Side-chain edits in a minibinder against a GMP synthase glutamine amidotransferase domain

The target was the glutamine amidotransferase domain of GMP synthase from Nanoarchaeota.

Target sequence: MIGIIYTNKEELSKYEFLYPIINILKELNINYKVFSYKDKINEYFEKIIITGTAIMDFDYLNYIKNFEFIIENNIKTFAICSGSQILTKLLNYDFEDKELIGKYYVKIINKDKIVDKDFEAYFLITKIPKIDEKFYIIGKVENIPVLYKYKNIYFSLFHPEVLNKDIIINFLECI

Starting minibinder: VEEVLKLLREGKYKEVLAKMPEMTDDELIEVLESMETYDEFDAFVYLLHENRAQIYRAAKAAQ

This is the structural model for those sequences.
């Protein structure tokens, strides 16, 4: 059972950020259950995907404690954009103002089961975390880590549902 | 809605993007619910992302 937690406040943004993820799972015939970032989750999931949201949507910041169970239980998770920010904040890392908006080339630094070749990715982010050596860095835009891993959690600053659905598929099938 | 669908299916993406600021969320959702293929859906969603980026940049420039 795969858990999908959306971080979208507005209905339109669900069409942009949630439904593309659901469509991937439907095409793979994978069982899933959808939750809001506002929900208190008390169920077991094999894997979790946390969606991104619109560039100016910050309502999810009021509910980050609902995600503590992911870190506490080291659940296999793929966290997208705002989802990555939630988990990074729960790990007590600071952010700096830096914009990546549009298409950028991602250079693979360290190969991983989810991706091993350079790729172009779509970004809608205005803040990046100041991560440290505890993270395993998979890909960078210039000197900025944009795809990285901590224990069982993948952090994506970009939106793989836009240009890189294969990364999500590999997470679902190989992790 | 019909005009935007026609432009999208003709591959006139710049023209679709130019019309998005004139549309409400409900109108944009109506277009999305009228999609016949995932390719059409993904193309329109990509333009919606571009529209959000433009709105953000315009708001920032006005500061």
């Amino acid at each position: 059972m795969i858990g999908i937690i959306y971080t979208n406040k507005e209905e339109l943004s669900k069409y942009e950020f949630l439904y593309p993820i659901i469509n991937i799972l439907k095409e793979l015939n994978i069982n899933y259950k959808v939750f809001s970032y506002k929900d208190k989750i008390n169920e077991y999931f094999e894997k979790i995907i946390i969606t991104g949201t619109a560039i100016m949507d910050f309502d999810y910041l009021n509910y980050i404690k609902n995600f503590e169970f992911i870190i506490e239980n080291n659940i296999k998770t793929f966290a997208i954009c705002s989802g990555s920010q939630i988990l990074t904040k729960l790990l007590n890392y600071d952010f700096e103002d830096k914009e990546l908006i549009g298409k950028y080339y991602v250079k693979i630094i360290n190969k991983d089961k989810i991706v091993d070749k350079d790729f172009e990715a779509y970004f809608l982010i205005t803040k990046i975390p100041k991560i440290d050596e505890k993270f395993y860095i998979i890909g960078k835009v210039e000197n900025i880590p944009v795809l990285y891993k901590y224990k069982n959690i993948y952090f994506s600053l970009f939106h793989p549902e836009v240009l890189n659905k294969d990364i999500i598929i590999n997470f679902l099938e190989c992790i | 809605v019909e005009e935007v669908l026609k432009l999208l299916r003709e591959g006139k993406y710049k023209e679709v993007l130019a019309k998005m600021p004139e549309m409400t969320d409900d109108e944009l959702i109506e277009v999305l619910e009228s999609m016949e293929t995932y390719d059409e859906f993904d193309a329109f969603v990509y333009l919606l992302h571009e529209n959000r980026a433009q709105i953000y940049r315009a708001a920032k420039a006005a500061q």

All structures and binding outcomes here were predicted from modelled interfaces, not measured.

1. Relative to the starting design, the first incumbent, I29R, V45L and R52K were predicted to impair binding severely. Arg29 kept the old contacts, and Leu45 additionally reached target Pro20. Lys52 preserved the salt bridge to target Glu16 but lost Ala54, suggesting that charge alone may not replace arginine's broader contact.

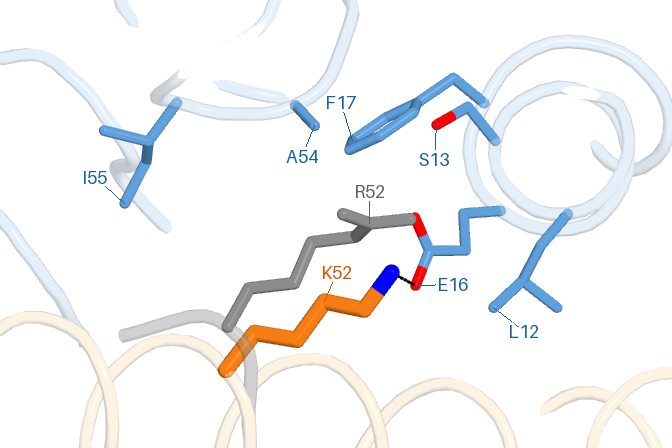
R52K near target Glu16 and Ala54, with the old side chain gray, the new one orange and target residues blue. In every panel, a dashed line is a polar contact in that particular model; a bond that most other predictions lack is treated as absent in the text.

2. With L28I, V45M and E50R, predicted affinity decreased sharply. Ile28 still met target Leu12, and Met45 extended to Tyr15. Arg50, however, gave up glutamate's hydrogen bond to target Tyr122 and only grazed the ring, a plausible cost of exchanging an acceptor for a long cation.

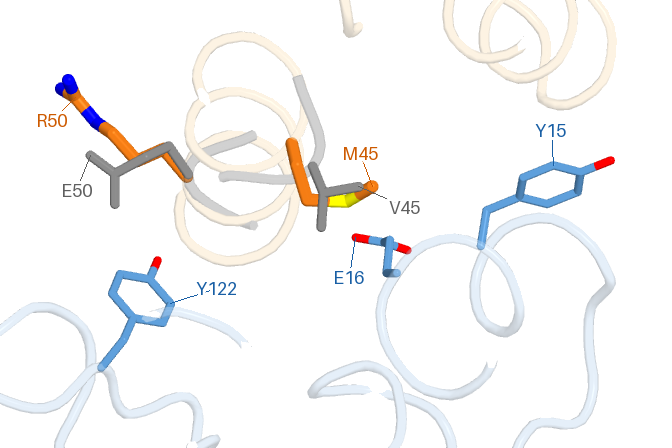
V45M and E50R beside target Tyr15, Glu16 and Tyr122.

3. The variant carrying L28H, I29H and V45I had decreased predicted affinity. His28 stayed against target Leu12, and Ile45 added Pro20. His29 hydrogen-bonded to target Tyr15 but left Glu11 and Leu12, while binder Glu33 and Phe41 lost Tyr15. Polar rings may have suited this largely nonpolar patch poorly.

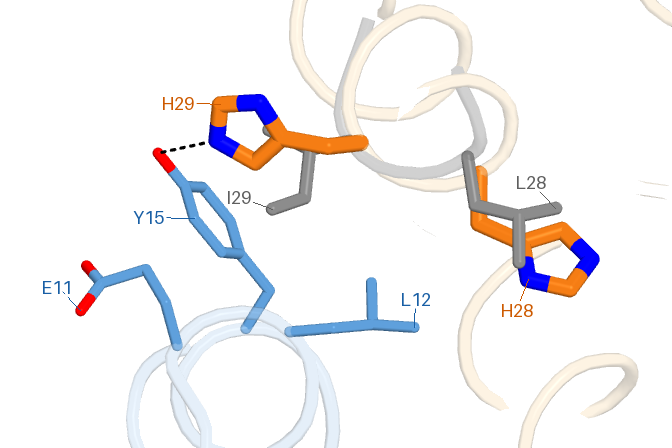
I29H and L28H near target Glu11, Leu12 and Tyr15.

4. D42W, Y46I and R52N left predicted affinity essentially unchanged, and the incumbent stayed. Trp42 traded a salt bridge with target Lys165 for contact with Pro20, Glu161, Val162 and Lys165, whereas Ile46 withdrew from the interface. Asn52 replaced its salt bridge with hydrogen bonds to target Glu16 and the Ile55 backbone. Gains and losses may have cancelled.

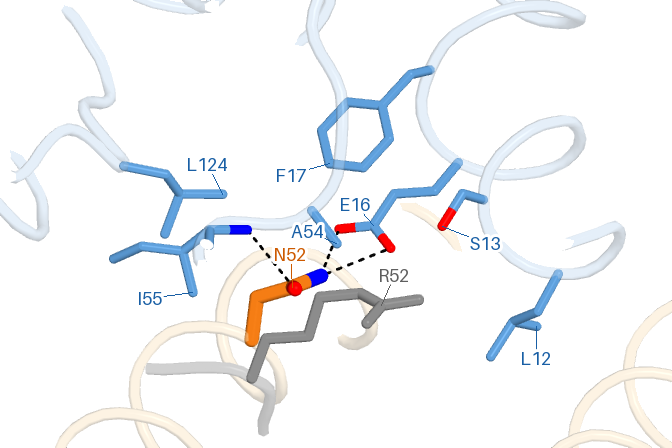
R52N among target Glu16, Ala54, Ile55 and Leu124.

5. A large decrease in predicted affinity followed E33P, R52K and R57I. Pro33 lost the hydrogen bond to target Tyr15, and proline could also have strained the binder's third helix. Ile57 could not hydrogen-bond to the target's Ile101 backbone as arginine had. Lys52 gained a bond to target Ser13 but again lost Ala54.

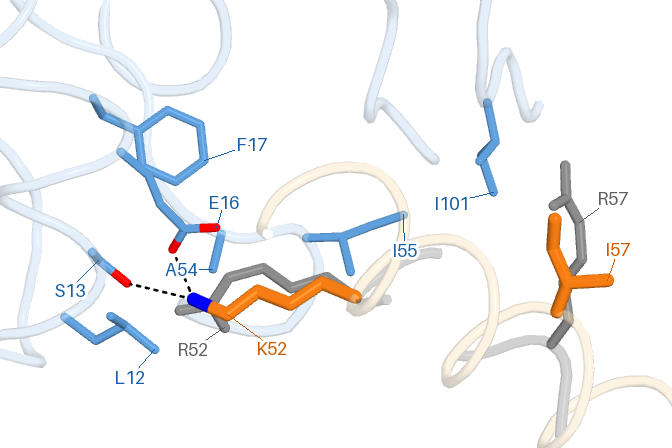
R52K and R57I with target Ser13, Glu16, Ala54 and Ile101.

6. K19L, L32F and Q54E made no appreciable difference to predicted binding and were not kept. Binder positions 19 and 54 had no stable contact before or after. Phe32 reached target Leu12 as well as Tyr15, but the extra contact brought no net benefit in this combination.

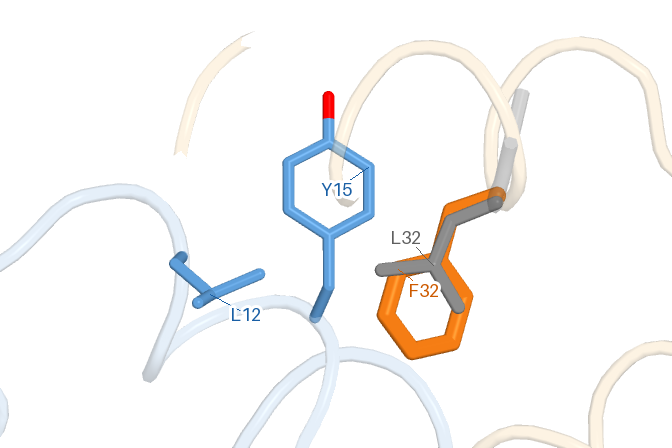
L32F beside target Leu12 and Tyr15.

7. L32F with F41Y was predicted to improve binding, and this variant became the incumbent. Phe32 again spanned target Leu12 and Tyr15. Tyr41, in the binder's fourth helix, stayed against target Pro20 and gained a hydrogen bond to the Tyr15 backbone. Since L32F had appeared in a neutral variant, the added hydroxyl was the likelier contributor, although it was never tested alone.

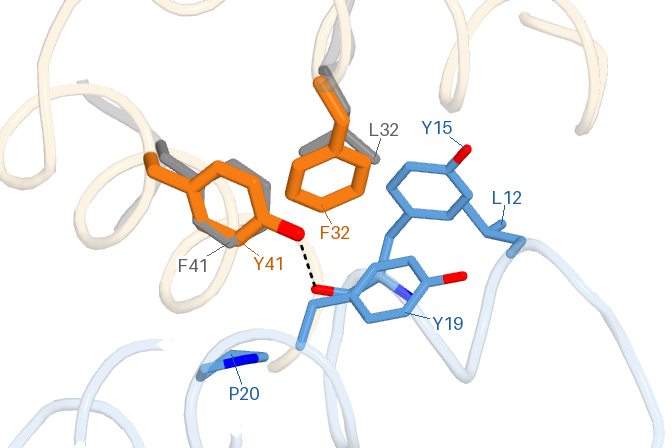
F41Y and L32F with target Leu12, Tyr15 and Pro20.

8. Predicted affinity decreased greatly with R57A and K60F. Ala57 lost the hydrogen bond to the target's Ile101 backbone. Phe60 lay against target Glu99, Ile101 and Thr126 but forfeited lysine's salt bridge to Glu99. Nonpolar contact apparently could not replace the polar links at this end of the helix.

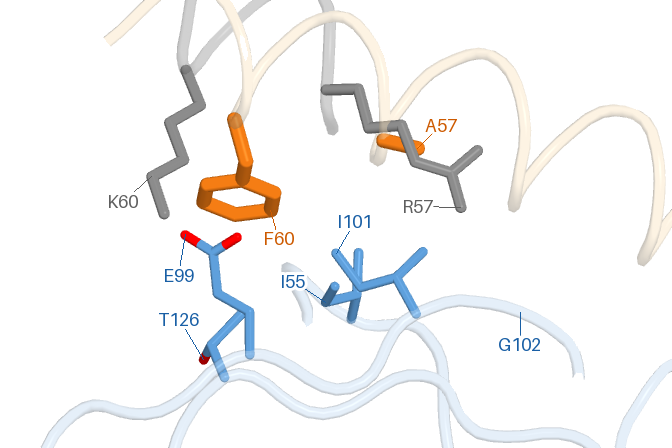
K60F and R57A near target Glu99, Ile101 and Thr126.

9. Y38F and L48F were predicted to impair binding substantially. Phe38 still contacted target Asn23 and Glu27, and Phe48 still contacted Leu12 and Glu16, so the contacts offered little explanation. Removing a hydroxyl beside polar residues, or crowding position 48 with a rigid ring, might have been responsible.

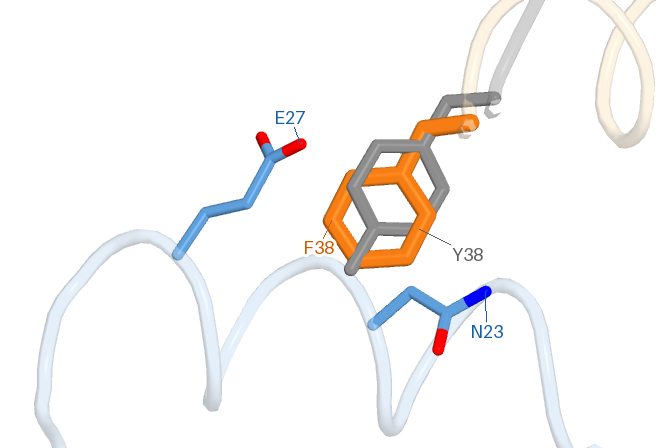
Y38F beside target Asn23 and Glu27.

10. For F32W and Y46W, the prediction was impaired binding. Trp32 shifted from target Leu12 toward Tyr19 and Pro20, and Trp46 lost Leu163. Binder Tyr41 also lost its bond to the target's Tyr15 backbone, suggesting that the larger rings disturbed their neighbours.

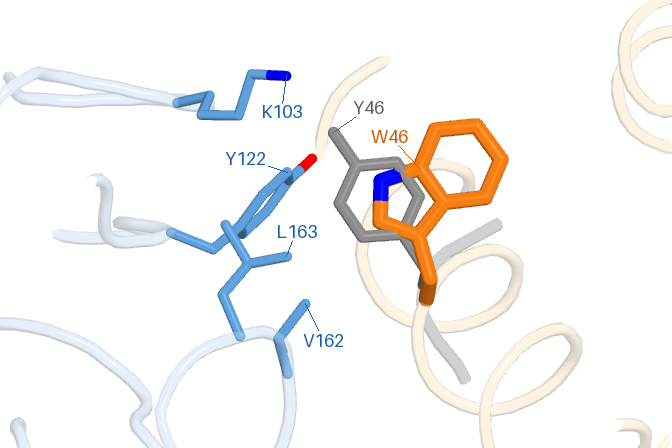
Y46W near target Tyr122, Val162 and Leu163.

11. Pairing E33R with Y46W also decreased predicted affinity. Arg33 retained both the hydrogen bond and the contact with target Tyr15, whereas Trp46 kept Val162 and Leu163 but lost Tyr122. Tryptophan seemed to fit this site less completely than tyrosine, though the charge reversal could also have mattered.

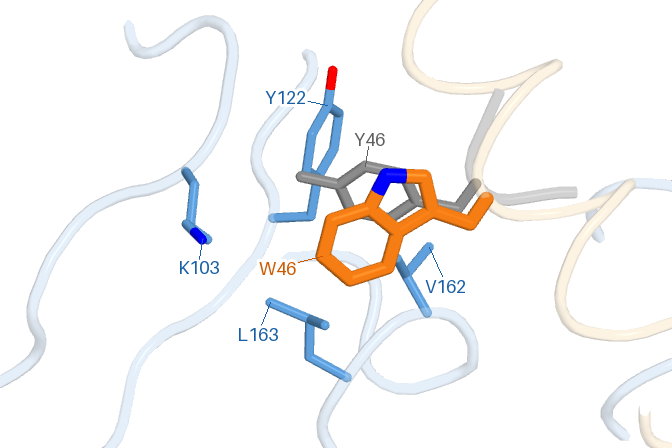
Y46W with target Lys103, Tyr122, Val162 and Leu163.

12. Predicted affinity increased with L48M, H49A and A53G, which were carried forward in a new incumbent. Met48 kept target Leu12 and Glu16, and position 53 remained marginal. Ala49 met target Tyr122 and Val162, giving up histidine's hydrogen bond to Glu16 and its contacts with Phe17 and Leu124. A smaller residue may have relieved crowding or the cost of burying a polar ring, but the edits were not separated.

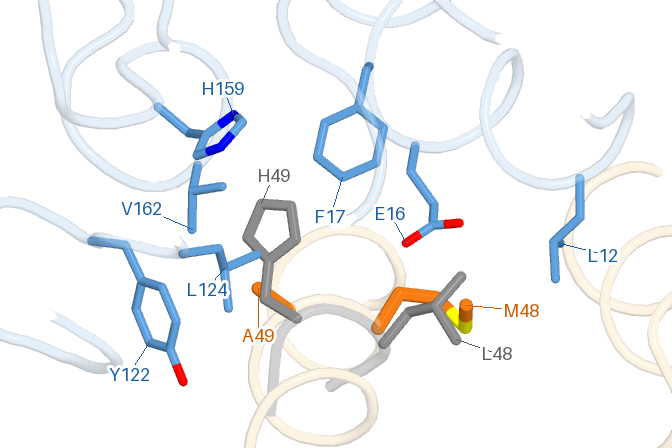
H49A and L48M among target Leu12, Glu16, Phe17, Tyr122, Leu124 and Val162.

13. F32E and Y56N were predicted to impair binding heavily. Binder Tyr56 had contacted target Ile55, Met56, Glu99, Ile101 and Thr126 and hydrogen-bonded to Glu99, whereas Asn56 reached only Ile55. Glu32 retained only target Tyr15 and brought negative charge near Glu16. Losing the broad aromatic contact at 56 was probably costly.

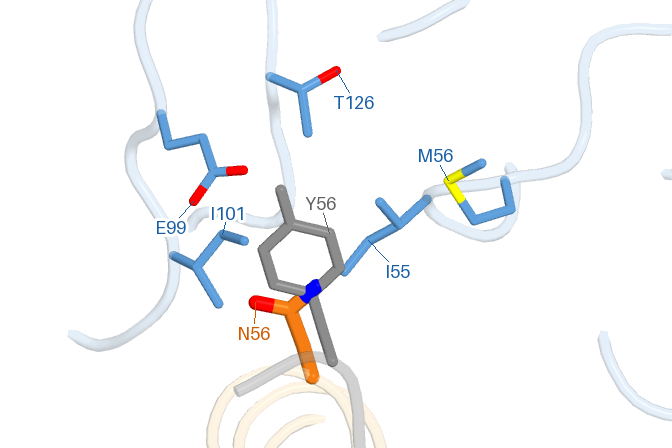
Y56N against target Ile55, Met56, Glu99, Ile101 and Thr126.

14. The combination of F32L, Y38S and Q54E strongly decreased predicted affinity. Leu32 kept target Tyr15 but lost Leu12 and Glu16, Ser38 no longer reached Asn23 or Glu27, and Glu54 stayed outside the interface. Because Q54E, and leucine at 32, had been tolerated earlier, suspicion fell mainly on removing the ring at 38.

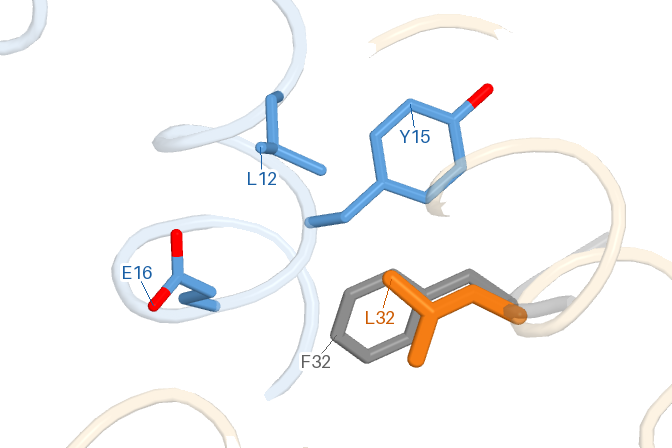
F32L near target Leu12, Tyr15 and Glu16.

15. Binding was predicted to be impaired by F32W, Y38L and D42E. Glu42 preserved the salt bridge to target Lys165, but Leu38 lost Asn23 and Glu27, and Trp32 held only Tyr15. As in the earlier Trp32 variant, binder Tyr41 lost its backbone hydrogen bond, here bonding to target Asn23 instead. Either loss could have contributed.

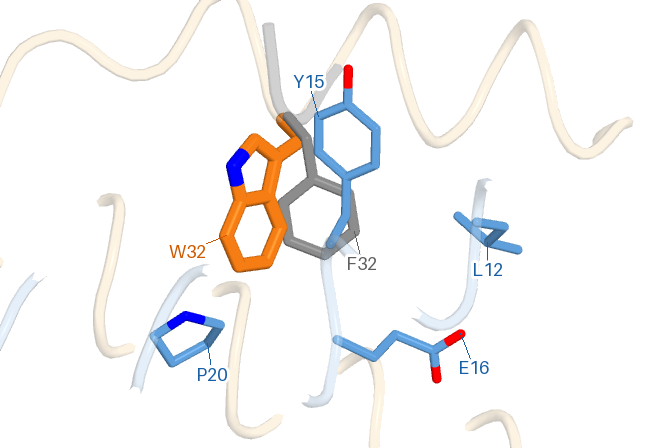
F32W with target Leu12, Tyr15, Glu16 and Pro20.

16. I29L, Y46I and Y56T produced a steep decrease in predicted affinity. Leu29 kept its partners, Ile46 only brushed target Val162 and Leu163, and Thr56 retained just Ile101, with no bond to Glu99. Since Y46I had occurred in a neutral variant, the result again pointed toward binder Tyr56.

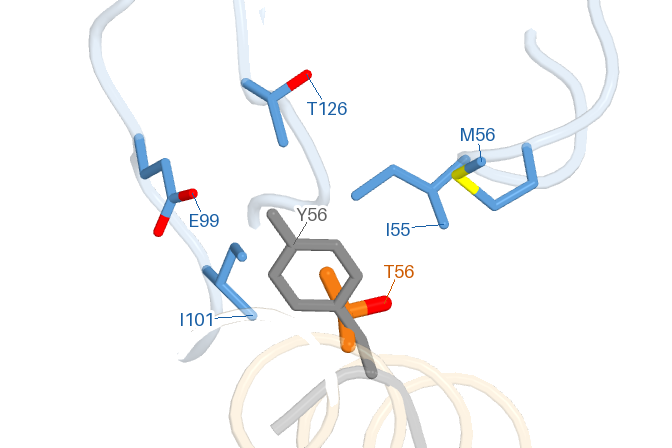
Y56T beside target Ile55, Met56, Glu99, Ile101 and Thr126.

17. V45L, M48E and E50D were predicted to impair binding considerably. Asp50 still hydrogen-bonded to target Tyr122, and Leu45 pressed against Glu16 and Pro20 where valine had made only light contact. Glu48 left target Leu12 and placed its carboxylate near Glu16, making repulsion a likely factor, possibly compounded by bulk at 45.

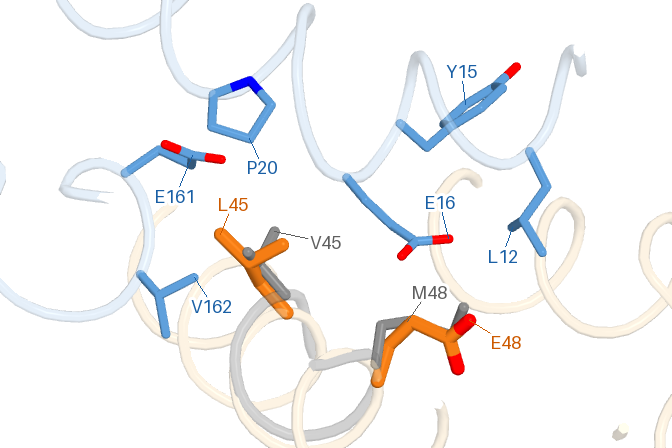
V45L and M48E near target Leu12, Glu16 and Pro20.

18. With F32A and E33L, predicted affinity held roughly steady, and the incumbent was retained. Both new residues touched target Tyr15, but Ala32 lost Leu12 and Glu16, and Leu33 lost the hydrogen bond. Neither the ring nor that bond appeared indispensable, perhaps because leucine supplied compensating nonpolar contact.

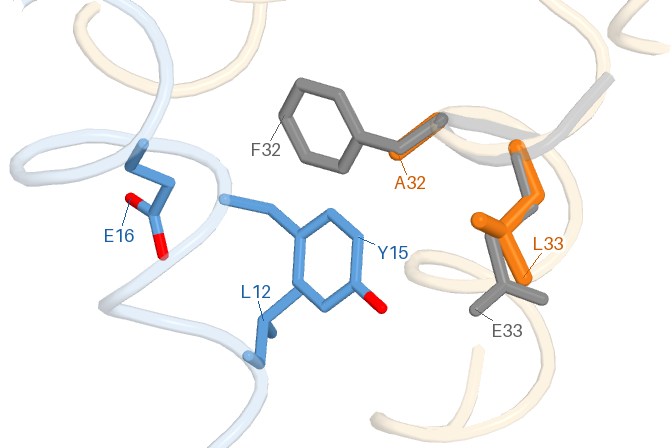
F32A and E33L with target Leu12, Tyr15 and Glu16.

19. D25W, Y46A and E50Q decreased predicted affinity. Trp25 removed a like-charge pairing with target Glu10 and lay against it and Leu12. However, Ala46 lost target Tyr122 and Leu163 and scarcely reached Val162, while Gln50 no longer hydrogen-bonded to Tyr122. These losses presumably outweighed any electrostatic relief.

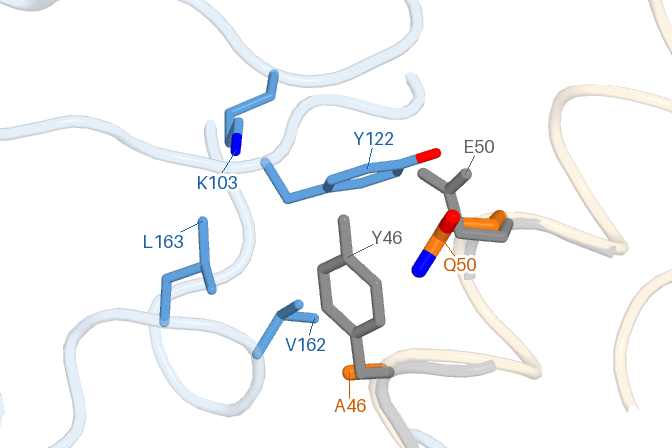
Y46A and E50Q near target Tyr122, Val162 and Leu163.

The best design overall was variant 12, which carried L32F, F41Y, L48M, H49A and A53G. It had a confidently modelled interface and higher predicted affinity than the starting design.

Final sequence: VEEVLKLLREGKYKEVLAKMPEMTDDELIEVFESMETYDEYDAFVYLMAENRGQIYRAAKAAQ

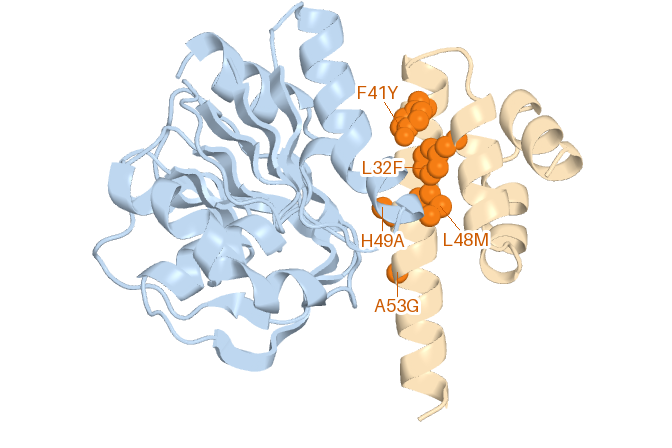
The final complex, with the target pale blue, the binder pale orange and side chains that differ from the start as orange spheres.

Although edits were always combined, the predictions favored a consistent pattern, centred on the binder's fourth helix. They favored tyrosine at 56 across the target's Ile55, Met56 and Ile101 surface, at 38 beside Asn23 and Glu27, and at 41 for bonding to the Tyr15 backbone. The preferred polar residues were Glu50 facing target Tyr122, Arg52 facing Glu16, Arg57 near Ile101 and Lys60 facing Glu99, although asparagine at 52 was tolerated in one combination. Binder Tyr46 suited target Tyr122, Val162 and Leu163 but was not always required.

Between these anchors, the predictions favored modest side chains: valine at 45, and methionine at 48 together with alanine at 49 and glycine at 53. In the third helix, they favored nonpolar Leu28 and Ile29 near target Leu12 and Tyr15, with more latitude at 32 and 33. The changes to avoid, judged by the variants that contained them, were shrinking Tyr38 or Tyr56, enlarging Val45, and introducing lysine at 52, tryptophan at 32 or 46, proline at 33, or an acid at 32 or 48 beside target Glu16.